Mutating a minibinder against a bacterial solute-binding protein

The target was a family 3 bacterial extracellular solute-binding protein from Chromobacteriaceae, or possibly one domain of it.

Target sequence: MLLLCLPALAETTLRAGVANDSGESLRTTVDGGLALAYRDALALIAQQSGIRFQLDYYPSQRLEQLFQVGKLDVEVGVHPSWRALSPVAGFYTQPVADEEFVLCLPPGKGKRPAPLSSLKGGTIGTLLGQRYPSLEAAFGSRKLLRDGSANEDEMLDKLRQGRVQAVVLERRRAQYWSRRDEGGAVCRANRWAACRCRCGCTRNTASCCPG

Starting minibinder: MKRKKDDDWRYFQFYKINPNVPPEILKILKELFGVGPAPDLDPDSDEDIEKMYKGFLKFQEMLKKNKGKKKK

Predicted complex (target, then binder):
Amino acid sequence: MLLLCLPALAETTLRAGVANDSGESLRTTVDGGLALAYRDALALIAQQSGIRFQLDYYPSQRLEQLFQVGKLDVEVGVHPSWRALSPVAGFYTQPVADEEFVLCLPPGKGKRPAPLSSLKGGTIGTLLGQRYPSLEAAFGSRKLLRDGSANEDEMLDKLRQGRVQAVVLERRRAQYWSRRDEGGAVCRANRWAACRCRCGCTRNTASCCPG
Amino acid sequence: MKRKKDDDWRYFQFYKINPNVPPEILKILKELFGVGPAPDLDPDSDEDIEKMYKGFLKFQEMLKKNKGKKKK
């Protein structure tokens, strides 16, 4: 019997869930993708602890629901601010991955990068159940309109059809879509600076923006 | 490391552990991986972002080191 094995709980497997909003099996890319980074980190935890994990994929909204009702033991890949109102506070690891969100625009859009002001009043495609702190103020004030989609394929179809003016993707996901033949230019990563104009007060200016 | 506030779109990702997991497992996770209560993070705070970035880099170095040894 090894100290790294789970002695009294060796038969117990923790149920882990990761969001899979792509609608496709994008588990490997040259850049390692977010899903691969989470699996590598989970594998390291398993190796170092002797704990076993069963990893399954869920839509983002489903992931939170299953965790709340006790059907998941681990949510893989969340930010604590996304769960601030959750009735189950839970416990968190150290940061295991980062995400960088970008806007993807149709090919032939004039400016590059497209300033967010050029999209004022426009509809931005997002994934359902995801929050984008840099954009939430613009959605709340209705300077931008949110159009949620169940997966990335549906969201990009709306972009291609002109039903949304841009879509939000994680940078590595945007790179994946930009490399595909079908509309390879449909997803050109653009930063948005205007969304940082929330009250992003430091902790030294507590009266500026509470949240 | 200084970042421009207008260009900081990075969000660090965590694993969230259910409090109903067996206490022995939670203790192991706490000891090995610093599992604790939800951090009070301001996504626009340079201080919090730098703290999280340092933790992230440390974890990534551990992954790279062990990934080279995972070929058993």

Every structure and outcome here was computed, not measured in an assay.

The first design, Glu47Leu with Leu63Tyr, was classed as neutral for predicted affinity, so the starting sequence remained the current lead. On the binder's second helix, Tyr63 kept leucine's contacts with target Asp40 and Leu44 and added a hydrogen bond to that aspartate. Binder Lys67 lost its salt bridge to the same residue, perhaps cancelling the gain. Position 47 had no steady contact either way.

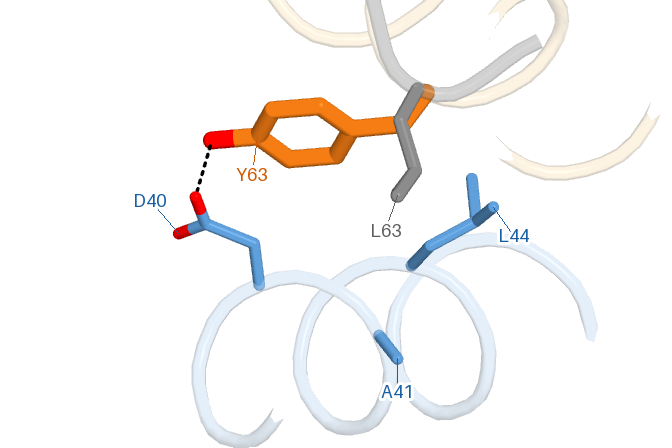
Leu63Tyr beside target Asp40, Ala41 and Leu44, with the old side chain gray, the new one orange and target residues blue. Only one of the repeated predictions is pictured each time, with dashes for its possible hydrogen bonds; the text follows the consensus of the predictions, so the two can differ.

Per the model, Phe12Tyr, Tyr15Arg and Pro22Tyr together probably impaired recognition severely. The variant could not be placed reliably. In the current lead, Tyr15 on the binder's strand lay among target Tyr38, Leu42, Ile45, Val74 and Val76. A charge in that greasy pocket was the likeliest problem, though it was not tested alone.

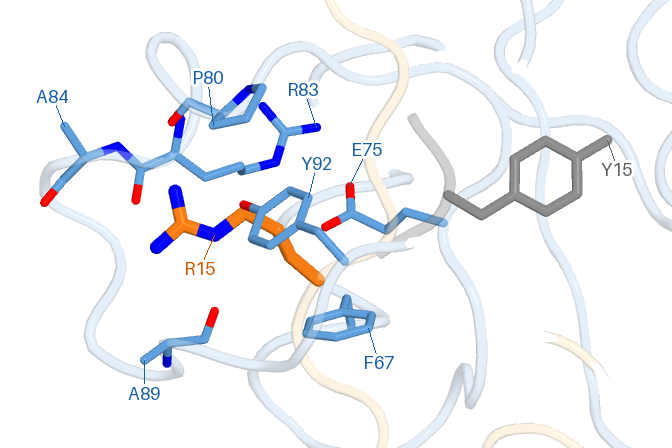
Tyr15Arg laid onto the earlier pose, with target Phe67, Glu75 and Tyr92.

In the Arg3Leu, Leu26Ile variant, the modelled bond with the target was about as strong as in the current lead. Leu3 removed a positive charge near target Arg196, to no evident benefit. On the first helix, Ile26 rested against target Phe91 as leucine had.

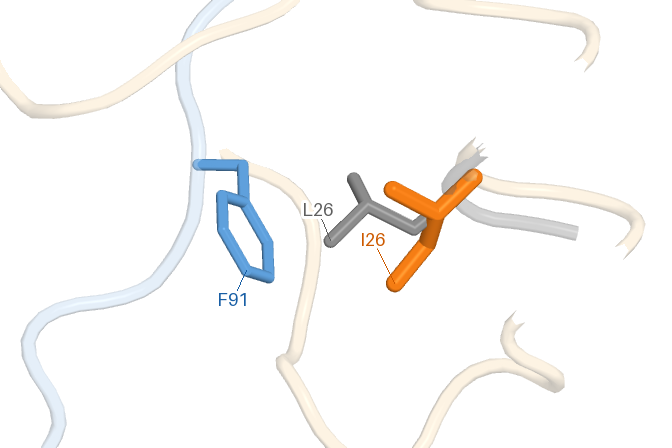
Leu26Ile next to target Phe91.

Predicted binding after Tyr11Arg, Phe14Tyr and Phe56Leu was essentially unchanged. In the loop before the strand, Arg11 kept the backbone hydrogen bond to target Glu99 but gave up tyrosine's contacts with target Phe101, Pro133 and Ser134. Tyr14 kept its predecessor's neighbours, and Leu56 still covered target Val96 through Asp98.

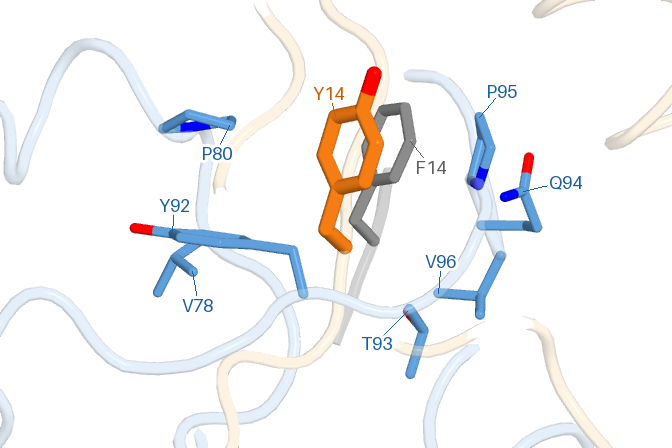
Phe14Tyr among target Pro80, Tyr92, Gln94 and Pro95.

The Phe14His, Lys16Thr variant was expected to bind about as well as the current lead. Both strand positions kept their backbone hydrogen bonds, His14 to target Gly77 and Val78, and Thr16 to target Glu75. Such pairing uses main-chain atoms, which may explain why smaller side chains were tolerated.

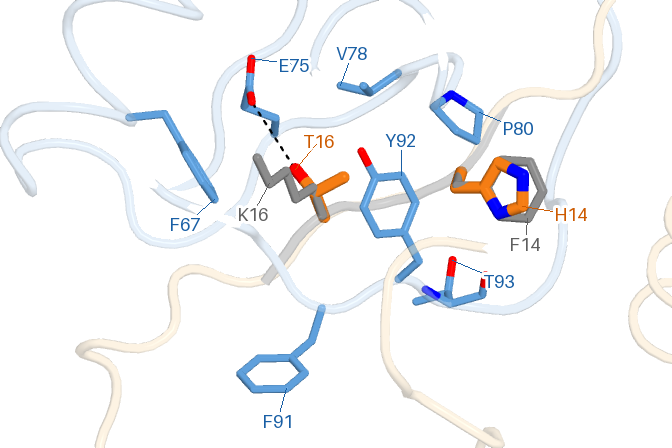
Phe14His and Lys16Thr with target Phe67, Glu75, Val78 and Tyr92.

The design with Lys16Ile, Val21Phe and Asp40Arg was predicted to be affinity-reducing. Ile16 lost lysine's hydrogen bond to the backbone of target Val88, but so had the tolerated threonine. The bulkier Phe21 reached target Val74, while binder Tyr15 and Ile25 lost touch with target Tyr38 and Leu14, respectively. Binder Arg40 made no lasting contact. Disturbed packing was a plausible cause, with no single mutation isolated.

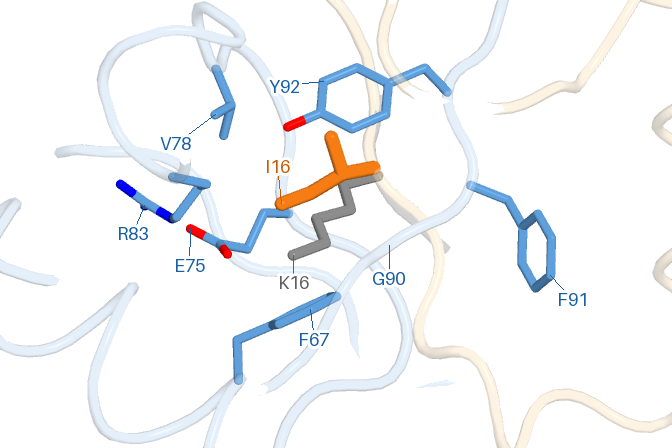
Lys16Ile near target Phe67, Glu75, Val78 and Tyr92.

According to the model, Trp9Leu with Phe56Tyr probably left recognition intact. Loop residue Leu9 traded tryptophan's packing against target Phe101 for a backbone hydrogen bond to it. Tyr56 stayed on the same patch and added a hydrogen bond to target Asp98, without a net gain for the pair.

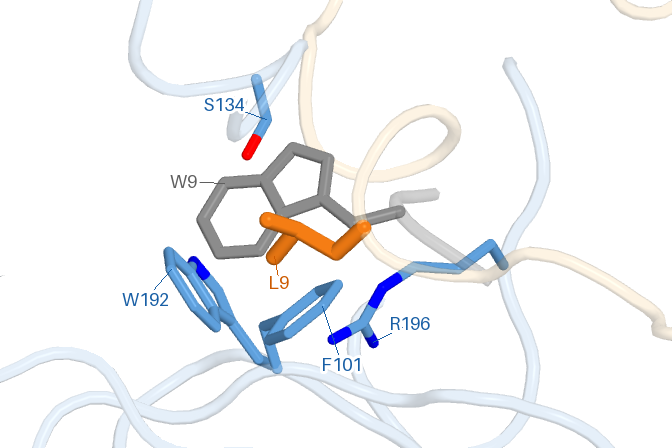
Trp9Leu, with the old binder laid onto the new pose, near target Phe101, Ser134 and Trp192.

With Tyr11Arg and Phe12Tyr, the computed interaction was stronger than in the current lead, and both mutations were carried forward. Arg11 formed a salt bridge with target Glu99, lay against target Trp82 and Phe101, and hydrogen-bonded to target Gln130 and Arg131. Tyr12 still touched target Pro95 and Asp98. The charge pair may have helped, but Tyr11Arg had formed no such bridge in its earlier, neutral combination, so context apparently mattered.

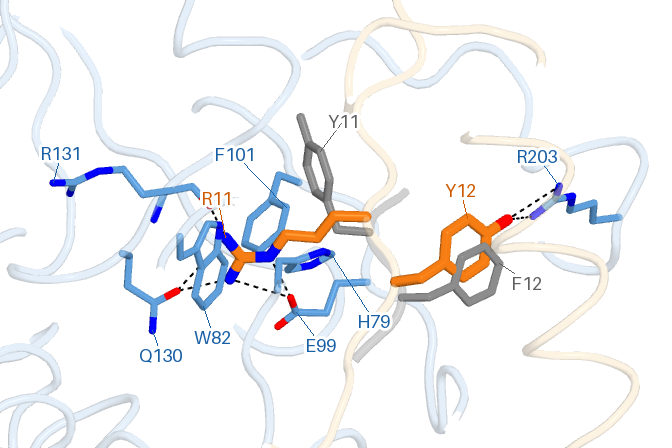
Tyr11Arg and Phe12Tyr with target Trp82, Glu99, Phe101 and Gln130.

Modelled binding after Asp8Leu and Phe33Asp stayed about the same. Leu8 gained a backbone hydrogen bond to target Ser134, while Asp33, on the first helix, abandoned phenylalanine's packing against target Ile45 and Gln48. New contacts elsewhere, including binder Met52 on target His79, may have offset that loss.

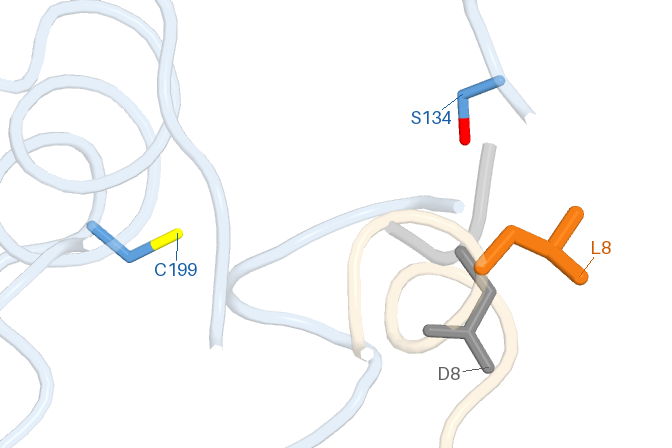
Asp8Leu near target Ser134 and Cys199.

The Trp9Tyr, Tyr12Arg, Gln13Arg variant was predicted to bind worse. On the strand, Arg12 and Arg13 made salt bridges with target Asp98 and Glu99, respectively, but binder Arg10 lost its bridges to target Asp98 and Glu100. Position 9 also moved from target Phe101 to His79. Four consecutive arginines may have been competing for one small acidic patch.

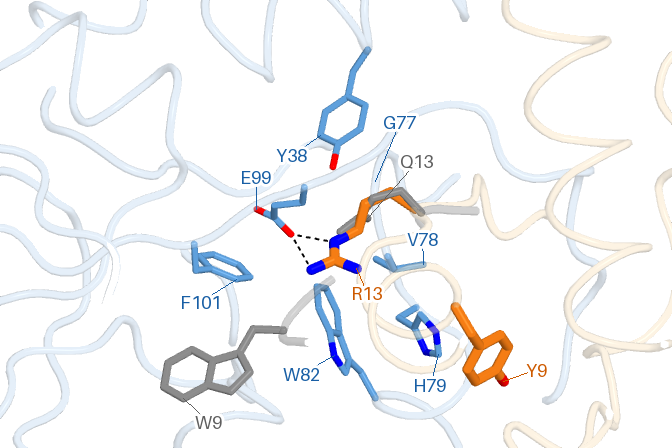
Gln13Arg and Trp9Tyr with target Tyr38, His79, Trp82 and Glu99.

Gln13Arg with Leu32Lys and Phe33Leu was classed as affinity-enhancing in the prediction, and this design became the current lead. Arg13 kept its backbone pairing with target Val96 and Ala97, replaced glutamine's hydrogen bond to target Glu99 with a salt bridge, and reached target Trp82. Leu33 preserved contact with target Ile45 and Gln48, while Lys32 only grazed the surface. Arg13 had made the same contacts in the previous design, so the accompanying mutations presumably made the difference.

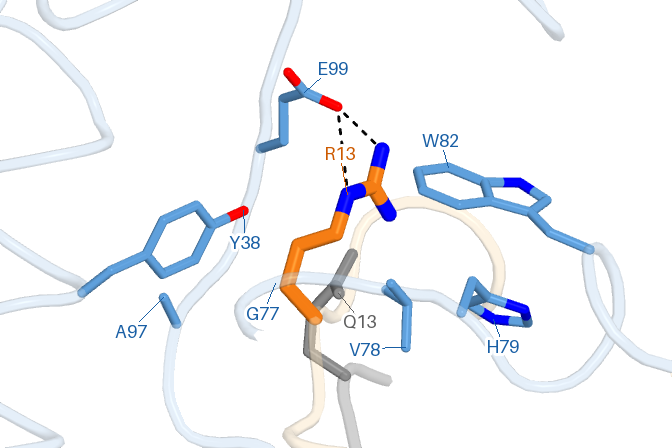
Gln13Arg among target Tyr38, Val78, Trp82 and Glu99.

The model indicated that Phe56Leu with Phe59Tyr, both on the second helix, probably impaired recognition. Leu56 kept its neighbours, whereas Tyr59 lost phenylalanine's contacts with target Leu44 and Ile45. Since Phe56Leu had appeared in a neutral design, suspicion fell on Tyr59, whose hydroxyl may have suited this nonpolar patch poorly.

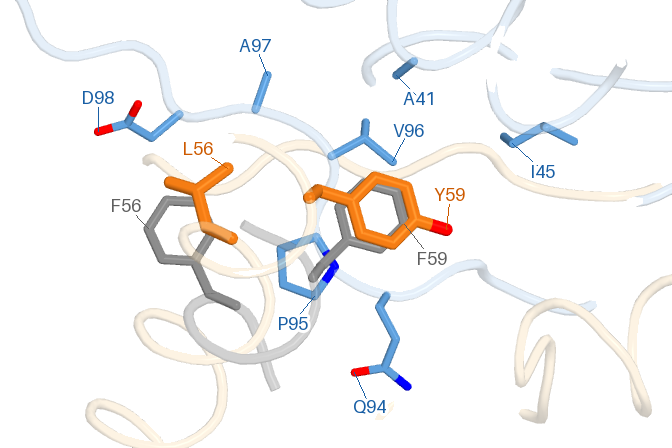
Phe59Tyr and Phe56Leu with target Ala41, Ile45, Pro95 and Val96.

In the Trp9Ser, Lys30Val variant, the predicted hold on the target roughly matched the current lead's. Ser9 lost the ring's packing against target His79 but kept the backbone hydrogen bond, and Val30 no longer reached target Phe91. Both side-chain contacts seemed dispensable, although a new salt bridge from binder Asp6 to target Arg191 may have compensated.

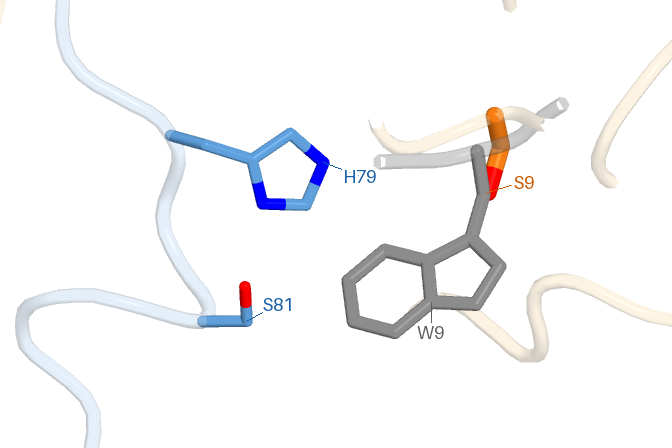
Trp9Ser beside target His79 and Ser81.

Expected binding after Arg11Glu, Arg13Ile and Leu29Tyr was far weaker. No trustworthy arrangement emerged, leaving only the old contacts as clues. Arg11 and Arg13 had by then been paired with target Asp98 and Glu99, so removing both positive charges and adding a negative one probably hurt. Tyr29 could also have crowded target Ile51, which leucine had touched.

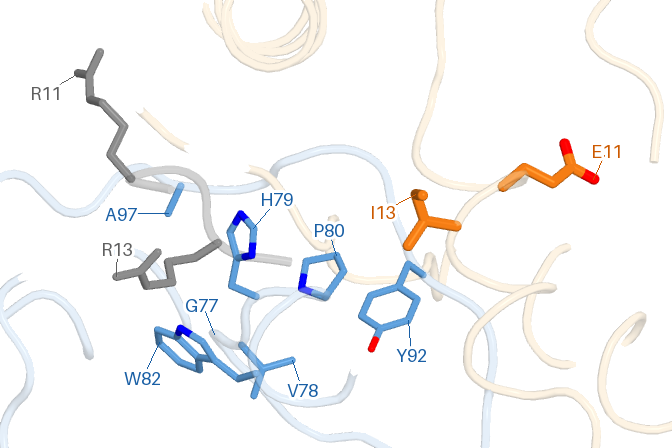
Arg13Ile and Arg11Glu laid onto the earlier pose, with target Val78, His79, Trp82 and Ala97.

The Trp9His, Pro19Phe variant was computed to bind better, and both mutations were kept. His9 had no stable contact, where tryptophan had touched target His79. Pro19 had rested on target Val88, Gly90 and Phe91, whereas Phe19 settled among target Leu14, Ile45, Phe53 and Val74 and paired its backbone with target Phe91. Phenylalanine offers a large nonpolar ring and the backbone NH that proline lacks, so it was the likelier contributor.

The pose shifted too, with the strand sliding by two residues. Arg13 took over Arg11's backbone pairing with target Glu99, Tyr15 moved into Arg13's old site, and Ile17 inherited Tyr15's pairing with target Thr93. The gain may have belonged to this whole rearrangement.

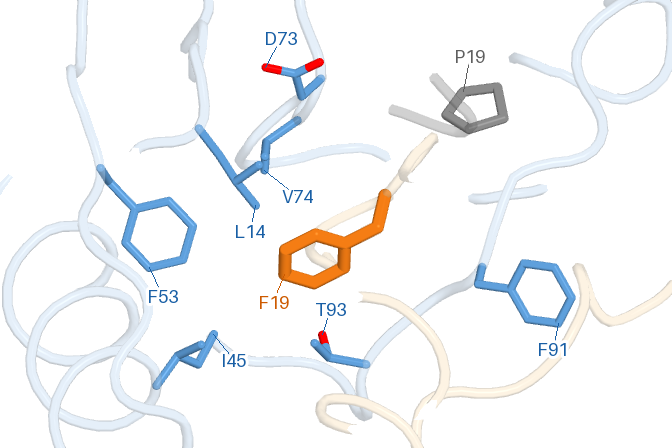
Pro19Phe, with the old binder laid onto the new pose, among target Leu14, Ile45, Phe53 and Val74.

That design was the best overall, predicted to bind far better than the start. It carried Trp9His, Tyr11Arg, Phe12Tyr, Gln13Arg, Pro19Phe, Leu32Lys and Phe33Leu.

Final sequence: MKRKKDDDHRRYRFYKINFNVPPEILKILKEKLGVGPAPDLDPDSDEDIEKMYKGFLKFQEMLKKNKGKKKK

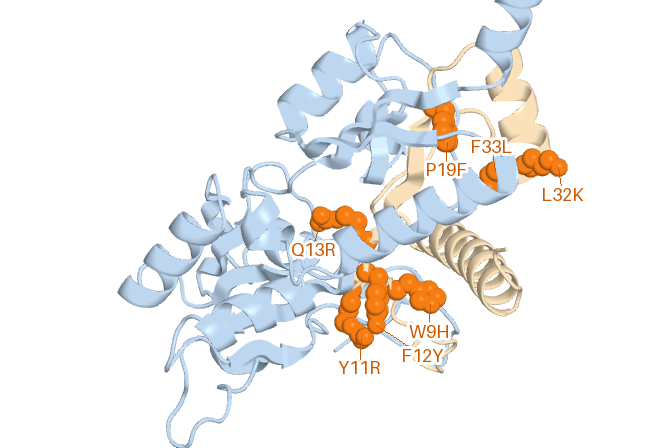
The final complex, with the target pale blue, the binder pale orange and side chains that differ from the start as orange spheres.

Taken together, the predictions favored a binder strand, around positions 12 to 19, that paired its backbone with target Glu75 to Val78 on one side and target Phe91 to Glu99 on the other. They favored arginines at binder positions 11 and 13, near the target's acidic Asp98 to Glu100. In the final pose, Arg11 bridged to target Glu100 and Arg13 hydrogen-bonded to target Gln130 and Arg131. Farther along, they favored aromatic or nonpolar side chains at 15, 17 and 19, supported by hydrophobic helix residues at 56 and 59. Positions 9 and 14 accepted varied side chains.

The changes to avoid, each inferred from a design with several mutations, were a charge in the target's hydrophobic pocket, a hydroxyl on binder Phe59, an unbroken run of arginines from 10 to 13, and acidic or nonpolar replacements for the arginines facing the target's acidic stretch.